The target is a bacterial MarR-type helix-turn-helix protein, with the sequence MSEPPPEPTSIGTWAKRYYYANRAAVEAVLRPHGLGSTQWAVLYELTTSGPTSQRDLGRVLHIERASLSGVVATLVRKGLVEQTPSETDQRQRLVMLTDAGRSVWKKLPDPFAEVRTVALEGVDAGEVATAIRVLERATAQVERHSFG

The starting design is a 94-residue minibinder, with the sequence MKLSEEDRKLVKEFVKKAMEIIKNAPPKDIKKLIVNLFQDYLEKIKDEKFKSAFLGKDGENYDVAEAIGQFGSPEDFAEASLYIVEEYDEYGDN

A model of the two together, with the target as the first chain:
């Protein structure tokens, strides 16, 4: 009848649960604006860095190249960004905000900040800093270790 | 290596059916219907590397609904799928 329980007390269990809860909340904040979280992240990066190649966007955002191409295409269709060939590498496309994209950006919420405020209400800043340090160190140690 | 004609046809068929759902189904049902449809097509697609363009890097498990939402609306996702097909073979040379 019942299945074996997952590993309920591990850091990994709760990191995974928080990750998905956070992502769902971010998408809920963005839904009234007609955007997904990756679309928002692209607009954020272009606002802060200016014109950026798709290769560099993929690297900064940790997104597969073909997937990013799909996201950028949706933003082009919406008129929020445009693409031009790179002057230094014609196989690269520079992505940049349009005037409409800049205008929309000014009206968008910061969904990560909104969700963060809710998630951390009543949580001591020292506890937050500790949790971040633990996750950063644990991630780095696992990535360095060869598990095969 | 190029996406097979079989897999390419599957993605195009998915997009066509997704657009019919978007146009005809009650708005409250659209996302669930698109998620279920895409899961069926993911099972049929044979190119595992191509699947990672939707779900993330090899070896990661993504919630399909979350993966779709990253692209925007269900209509955005359907459109993105066509562009992913077009870019798959040519994208990696730089």
């Amino acid at each position: 009848m019942s299945e074996p329980p997952p590993e309920p007390t591990s850091i990994g269990t709760w990191a995974k649960r928080y990750y998905y809860a956070n992502r769902a909340a971010v998408e809920a904040v963005l839904r009234p604006h007609g955007l997904g979280s990756t679309q928002w992240a692209v607009l954020y990066e272009l606002t802060t860095s200016g014109p950026t190649s798709q290769r560099d966007l993929g690297r900064v955002l940790h997104i597969e190249r073909a997937s990013l191409s799909g996201v950028v295409a949706t933003l082009v269709r919406k008129g929020l960004v445009e693409q031009t060939p790179s002057e230094t590498d014609q196989r690269q496309r520079l992505v940049m905000l349009t005037d409409a994209g800049r205008s929309v950006w000014k009206k968008l919420p910061d969904p990560f900040a909104e969700v963060r405020t809710v998630a951390l209400e009543g949580v001591d800043a020292g506890e937050v800093a500790t949790a971040i340090r633990v996750l950063e160190r644990a991630t780095a140690q696992v990535e360095r270790h060869s598990f095969g | 290596m190029k996406l097979s004609e079989e897999d390419r046809k599957l993605v195009k068929e998915f997009v066509k059916k997704a657009m019919e759902i978007i146009k005809n189904a009650p708005p409250k049902d659209i996302k669930k219907l698109i998620v279920n449809l895409f899961q069926d097509y993911l099972e049929k697609i044979k190119d595992e590397k191509f699947k990672s363009a939707f779900l993330g890097k090899d070896g990661e498990n993504y919630d399909v609904a979350e993966a779709i939402g990253q692209f925007g609306s269900p209509e955005d996702f359907a459109e993105a799928s066509l562009y992913i097909v077009e870019e798959y073979d040519e994208y990696g040379d730089n």

The site spans the target's helical residues Tyr19 to Arg31, Ser37 to Gln39 and Arg65 to Lys78, with adjoining loops. The binder meets it mainly through helices 4 and 5. All structures and binding outcomes here are model predictions, and none is measured experimentally. Each candidate is made from, and compared with, the best design so far, called the template.

What does p.Gln70Ala do in binder helix 4, where glutamine hydrogen-bonds to target Thr38 through both side chain and backbone? The candidate is a better predicted binder and becomes the template. Alanine keeps the backbone bond and adds another to target Glu27, while binder Ser52 gains a hydrogen bond to target Glu64. A smaller side chain may let the helix settle closer.

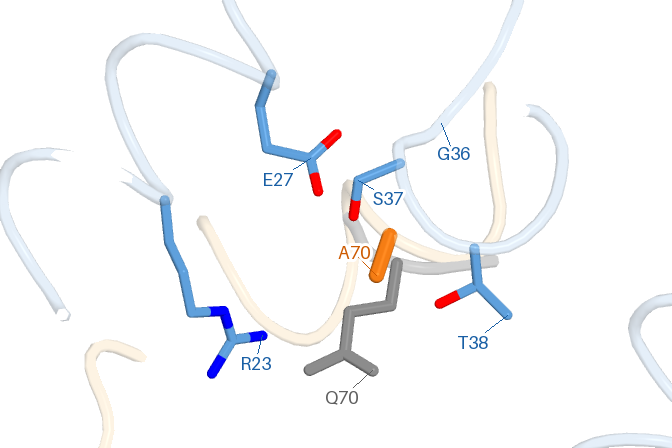
The p.Gln70Ala site with target Glu27 and Thr38, showing the old side chain in gray, the new in orange and target residues in blue. These views use one predicted model apiece and draw its polar contacts as dashes; some don't hold up in repeat predictions, and the text doesn't count them.

How does p.Glu60Met fare, given that this binder loop glutamate only grazes target Tyr20? The calculation disfavors it. No reliable binding arrangement emerges, and so faint an original contact does not explain why.

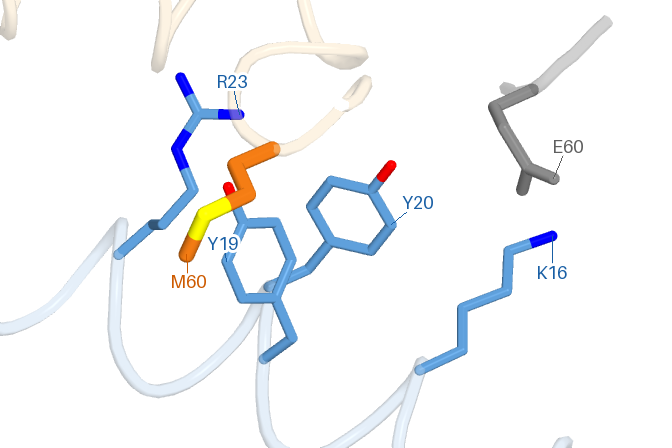
The p.Glu60Met variant overlaid on the earlier pose, with target Tyr19, Tyr20 and Arg23.

What follows from p.Gly69Phe in binder helix 4, where glycine brushes target Glu27, Gly36 and Ser37? Predicted binding is essentially unchanged, and the template stays. The ring rests against target Glu27, but the bond from binder Ser52 to target Glu64 disappears, so gain and loss may cancel.

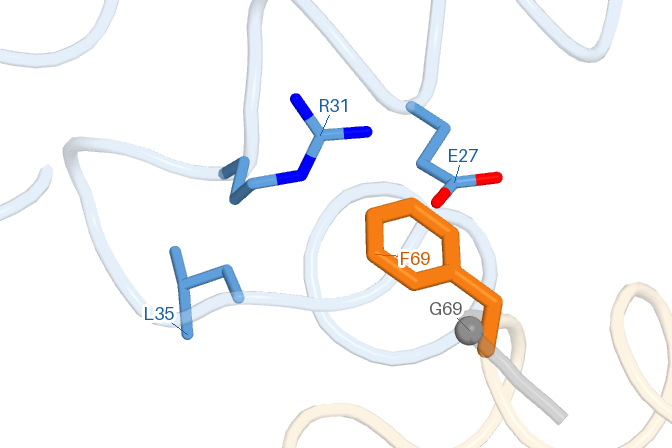
The p.Gly69Phe site with target Glu27, Arg31 and Leu35.

What happens with p.Ala70Ile, at the binder alanine whose backbone bonds to target Glu27 and Thr38? This is a poorer predicted binder, and the model cannot place it with confidence. Since both glutamine and alanine fit here, isoleucine's branching next to the backbone may be what obstructs those bonds.

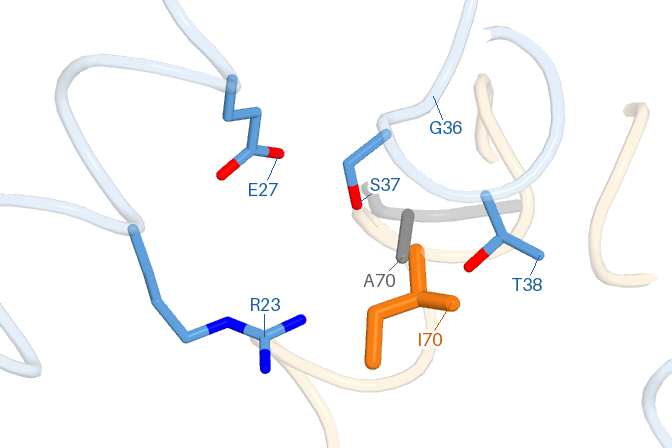
The p.Ala70Ile site with target Glu27, Ser37 and Thr38.

Near the binder's C-terminus, Asp93 lightly touches target Arg65, so what does p.Asp93Leu do? It is predicted to destabilize the complex. Leucine only skims target Ala66, and binder Ser52 loses its bond to target Glu64. Removing a negative charge near an arginine may contribute.

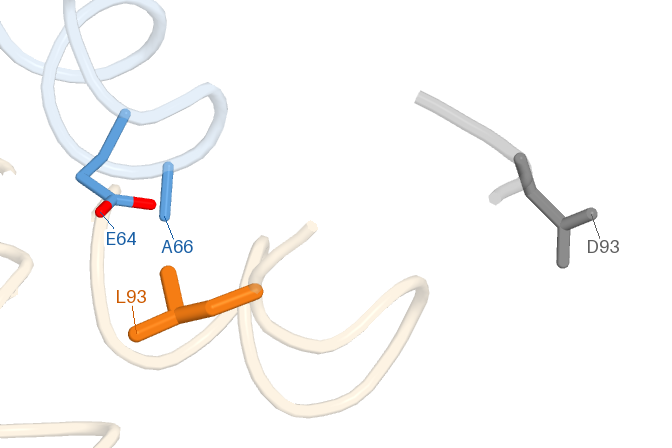
An overlay of p.Asp93Leu with target Glu64 and Ala66.

In binder helix 5, Asp76 hydrogen-bonds to target Gln39, lies against Thr74 and forms salt bridges with Arg77 and Lys78; how does p.Asp76Leu compare? Predicted binding is much weaker. The candidate has no dependable pose, probably because leucine can neither accept the hydrogen bond nor pair with the positive charges.

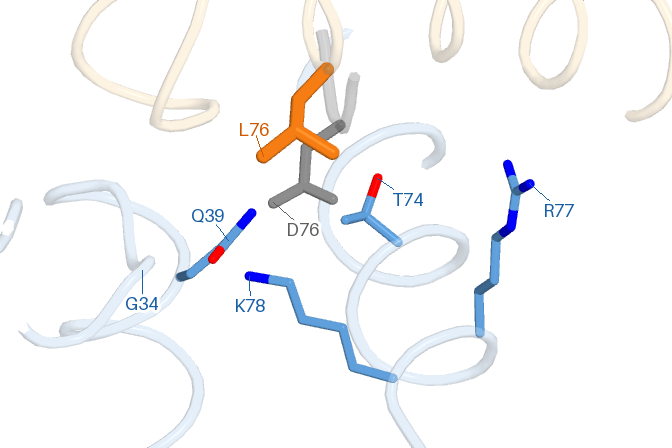
The p.Asp76Leu site with target Gln39, Thr74, Arg77 and Lys78.

What about p.Gly69Ser, at the binder glycine in light contact with target Glu27, Gly36 and Ser37? The calculation strongly favors it, making it the new template. Serine sits against target Glu27, and binder Glu79 gains contact with target Thr74. Phenylalanine also reaches Glu27, so that contact alone cannot explain the gain. Serine may steady the helix while adding little bulk.

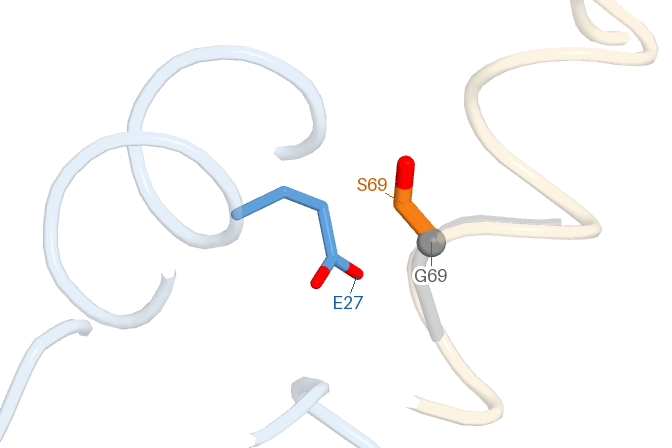
The p.Gly69Ser site with target Glu27.

What is the effect of p.Ala53Ser in binder helix 3, where alanine's backbone bonds to target Ser67? The calculation barely distinguishes it from the template, which stays. Serine retains that bond and adds one to target Glu64. An exposed hydrogen bond may be worth little more than the bonds to water it replaces.

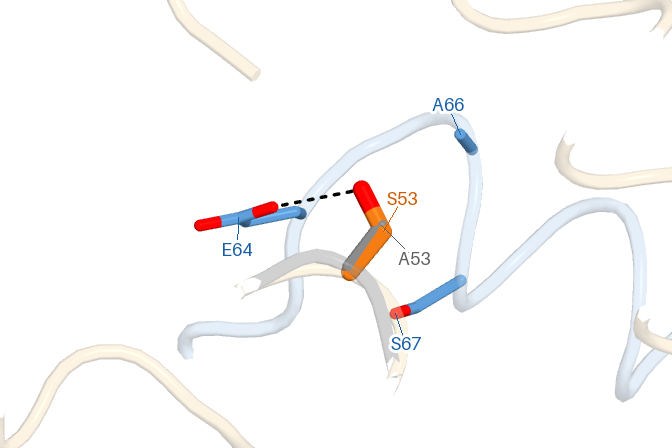
The p.Ala53Ser site with target Glu64, Ala66 and Ser67.

How does the binder's tail respond to p.Gly92Lys, which replaces a glycine just within reach of target Arg65? Predicted binding stays about level, so the mutation is not kept. Lysine makes no lasting target contact and presumably points into solvent.

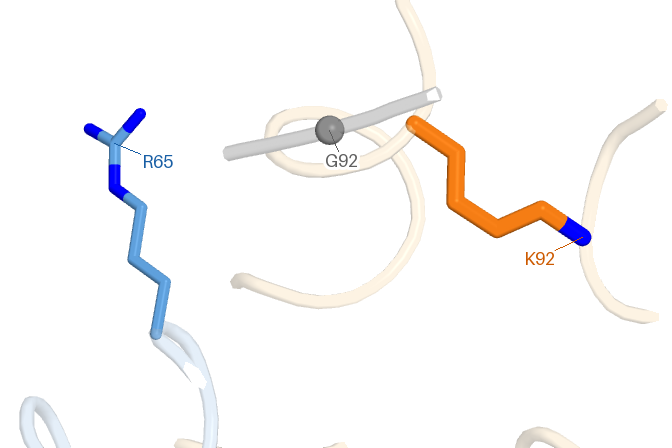
The p.Gly92Lys site with target Arg65.

What results from p.Asp76Ala, at the binder aspartate that engages target Gln39, Thr74, Arg77 and Lys78? The candidate is a far poorer predicted binder, and its placement is uncertain. With a small side chain faring as badly as leucine, the missing carboxylate is a likelier cause than crowding.

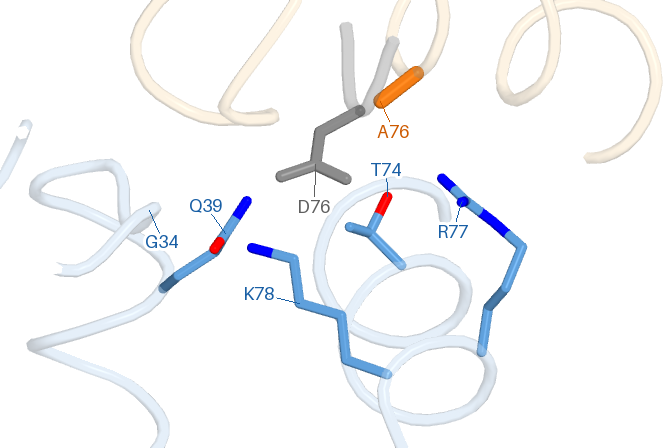
The p.Asp76Ala site with target Gln39, Arg77 and Lys78.

One helical turn along, binder Glu79 rests on target Thr74 and forms a salt bridge with Arg77; what does p.Glu79Asn do? It is predicted to destabilize the complex greatly. Asparagine hardly reaches target Arg77. Binder Tyr88 gains contact with target Ala66, but binder Lys57 and Phe71 lose their contacts with target Glu64 and Ser67, respectively. The position probably needs glutamate's charge, its length or both.

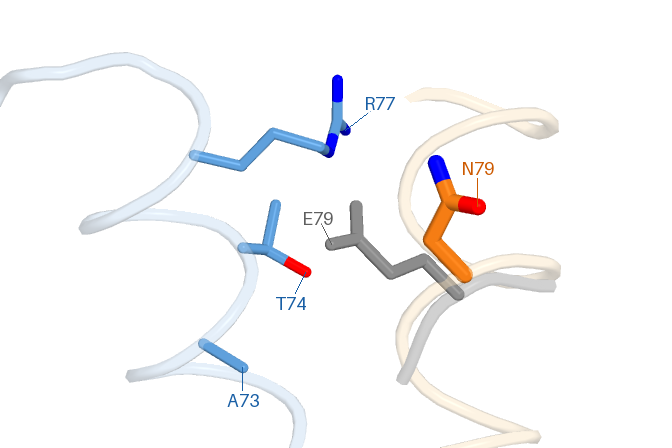
The p.Glu79Asn site with target Ala73, Thr74 and Arg77.

Where does p.Tyr91Arg leave the binder, given that this tail tyrosine lies against target Arg65? Predicted binding is about the same, and the template is retained. The new arginine also lies against target Arg65, despite their like charges. Arginines can stack, and surrounding water may soften the repulsion.

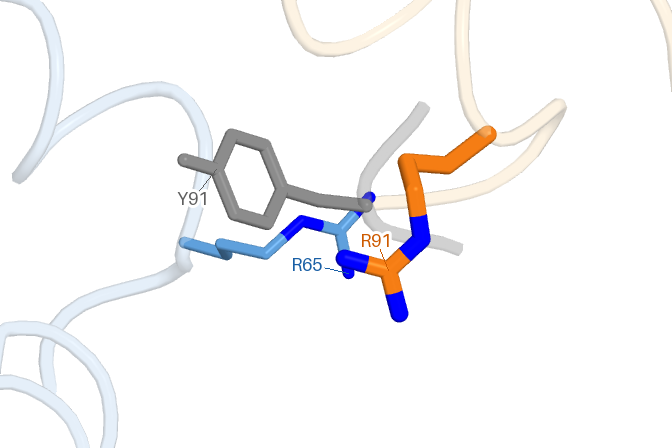
An overlay of p.Tyr91Arg with target Arg65.

What comes of p.Glu60Arg + p.Asn61Asp + p.Asn94Met, where binder Glu60 grazes target Tyr20, binder Asn61 bonds to that tyrosine through its backbone, and binder Asn94 has no regular contact? The combination is heavily disfavored by the calculation. In the binder, Arg60 has no steady partner, Asp61 keeps the backbone bond, and Met94 brushes target Arg65. Binder Glu79 loses contact with target Thr74, and binder Tyr83 with target Gly70. Helix 5 may have shifted, but no single mutation can be blamed.

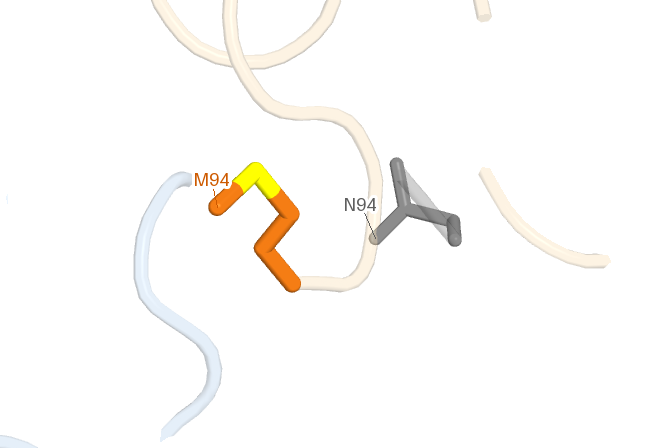
An overlay of p.Asn94Met, with no target residue near enough to be drawn.

And what of p.Lys16Glu + p.Ala53Ser + p.Glu66Ile, where binder Lys16 in helix 1 has no regular target contact, binder Ala53 makes its backbone bond to target Ser67, and binder Glu66 in helix 4 touches target Ala24? Predicted binding is stronger, and all three pass into the template. Binder Glu16 remains out of contact, while Ser53 adds side-chain and backbone bonds to target Glu64. Binder Ile66 covers target Arg23 and Ala24, plausibly a good match for arginine's hydrocarbon stem and alanine's methyl group. The serine made little difference alone earlier, but the credit here cannot be divided.

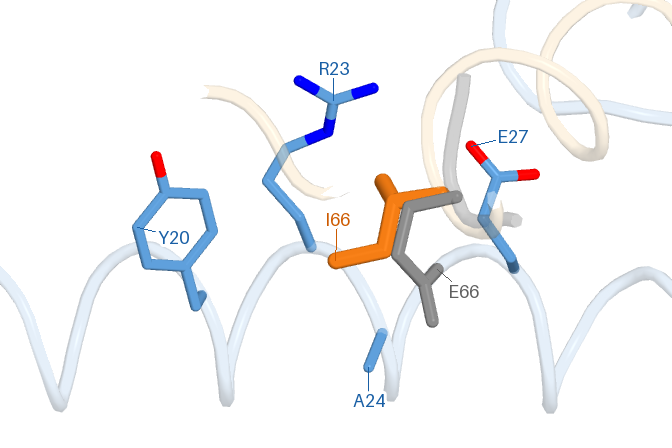
The p.Glu66Ile site with target Tyr20, Arg23, Ala24 and Glu27.

How does p.Asp63Glu perform, lengthening a binder loop residue that only just meets target Tyr20? The result is a poorer predicted binder, and the template stands. Glutamate both presses against target Tyr20 and hydrogen-bonds to it, so the contacts do not account for the decline. The shorter aspartate may better support the loop's shape.

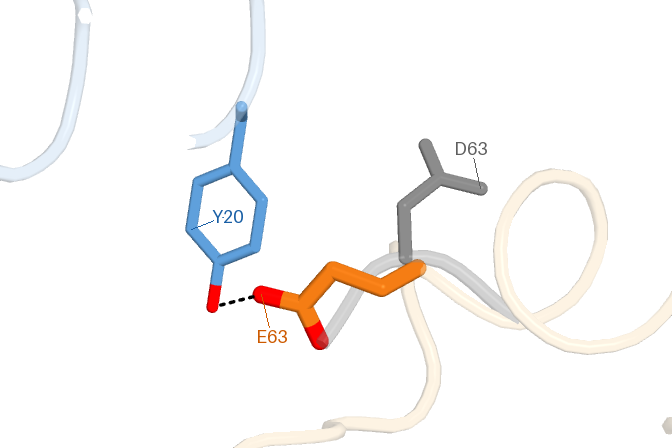
The p.Asp63Glu site with target Tyr20.

What does the calculation make of p.Asp76Asn, which puts an amide in place of the binder carboxylate facing target Gln39, Thr74, Arg77 and Lys78? Predicted binding is far weaker, with no trustworthy pose. Asparagine preserves aspartate's size and can still hydrogen-bond. Taken with leucine and alanine, it points to negative charge as the requirement.

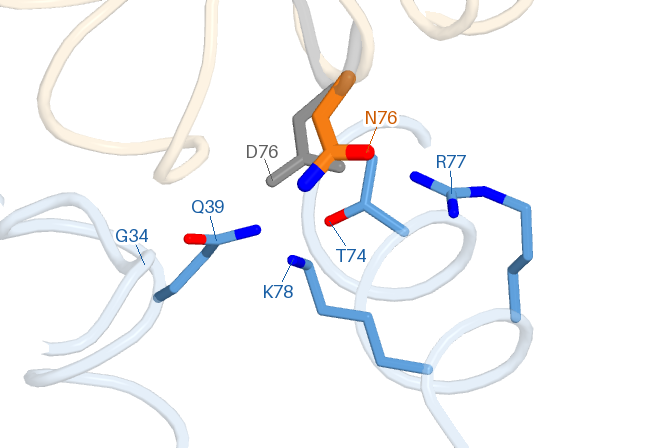
The p.Asp76Asn variant overlaid on the earlier pose, with target Gln39, Arg77 and Lys78.

What happens with p.Phe54Leu + p.Phe71Leu + p.Ile84Glu, where binder Phe54 skims target Ser67, binder Phe71 lies on target Val71 with a backbone bond to Gln39, and binder Ile84 covers target Ala66 and Ser67? Together they are predicted to destabilize the complex substantially. Binder Leu54 falls out of contact, and Leu71 keeps the backbone bond but trades target Val71 for Thr38. Binder Glu84 keeps isoleucine's contacts and bonds to the backbone of target Ser67. Binder Ser52 and the Ser53 backbone lose their bonds to target Glu64. Reduced aromatic packing or a partly buried charge could be responsible, but the mutations are not tested separately.

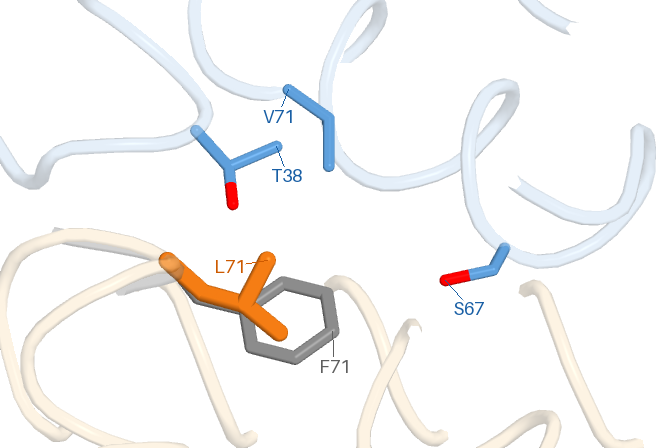
The p.Phe71Leu site with target Thr38, Ser67 and Val71.

What is the outcome of p.Ala80Val in binder helix 5, where alanine sits against target Gly70? The calculation disfavors it by a wide margin, and no convincing bound arrangement is found. Glycine lets helices approach closely, so valine's extra methyl groups probably force them apart.

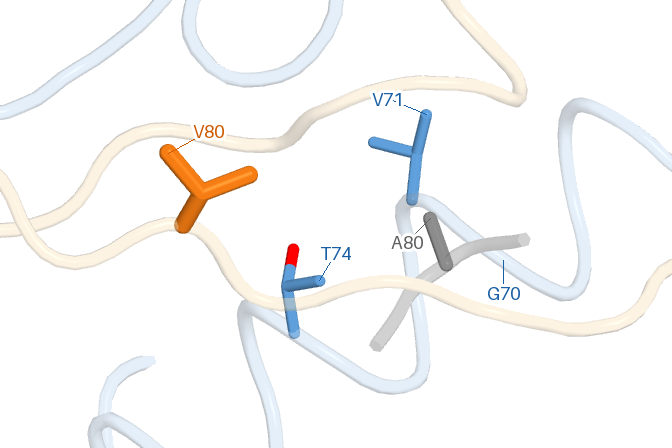
The p.Ala80Val variant overlaid on the earlier pose, with target Gly70, Val71 and Thr74.

The best design overall carries p.Lys16Glu + p.Ala53Ser + p.Glu66Ile + p.Gly69Ser + p.Gln70Ala. It is a far better predicted binder than the start, with a confidently modelled interface and the sequence MKLSEEDRKLVKEFVEKAMEIIKNAPPKDIKKLIVNLFQDYLEKIKDEKFKSSFLGKDGENYDVAIAISAFGSPEDFAEASLYIVEEYDEYGDN

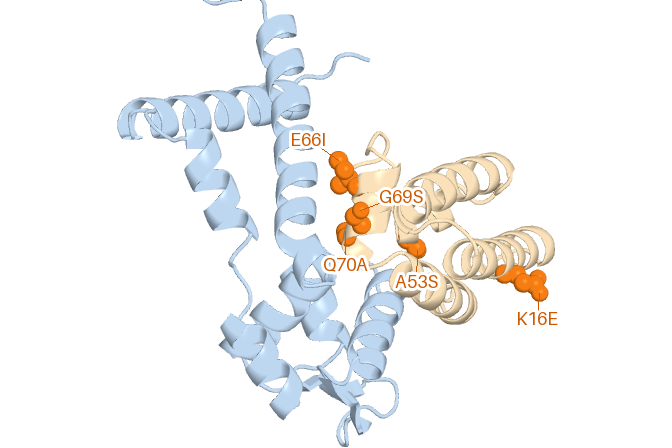
The whole final complex, with the target in pale blue, the binder in pale orange and the changed side chains as orange spheres.

The predictions favor a binder whose helix 5 offers acidic side chains to target Arg77 and Lys78, namely aspartate at binder position 76 and glutamate at 79. Small Ala80 suits the close approach to target Gly70. In binder helix 4, they favor serine at 69 against target Glu27, and alanine at 70, whose backbone bonds to target Ser37 and Thr38.

Support for the nonpolar contacts is less direct, since it comes from combined mutations. These are binder Ile66 on target Arg23 and Ala24, binder Phe71 on target Val71, and binder Ile84 on target Ala66 and Ser67. Around the edges, binder Ser52 and Ser53 bond to target Glu64, and binder Asn61 and Tyr62 engage the target's Tyr19 and Tyr20 patch. Binder positions 91 and 92 tolerate the basic residues tried.

The calculation disfavors neutral replacements at binder positions 76 and 79, branched side chains at 70 and 80, and the changes tried at the acidic loop positions 60, 63 and 93. An added hydrogen bond does not by itself mean stronger predicted binding; matched charges and a close fit between the helices appear to matter more.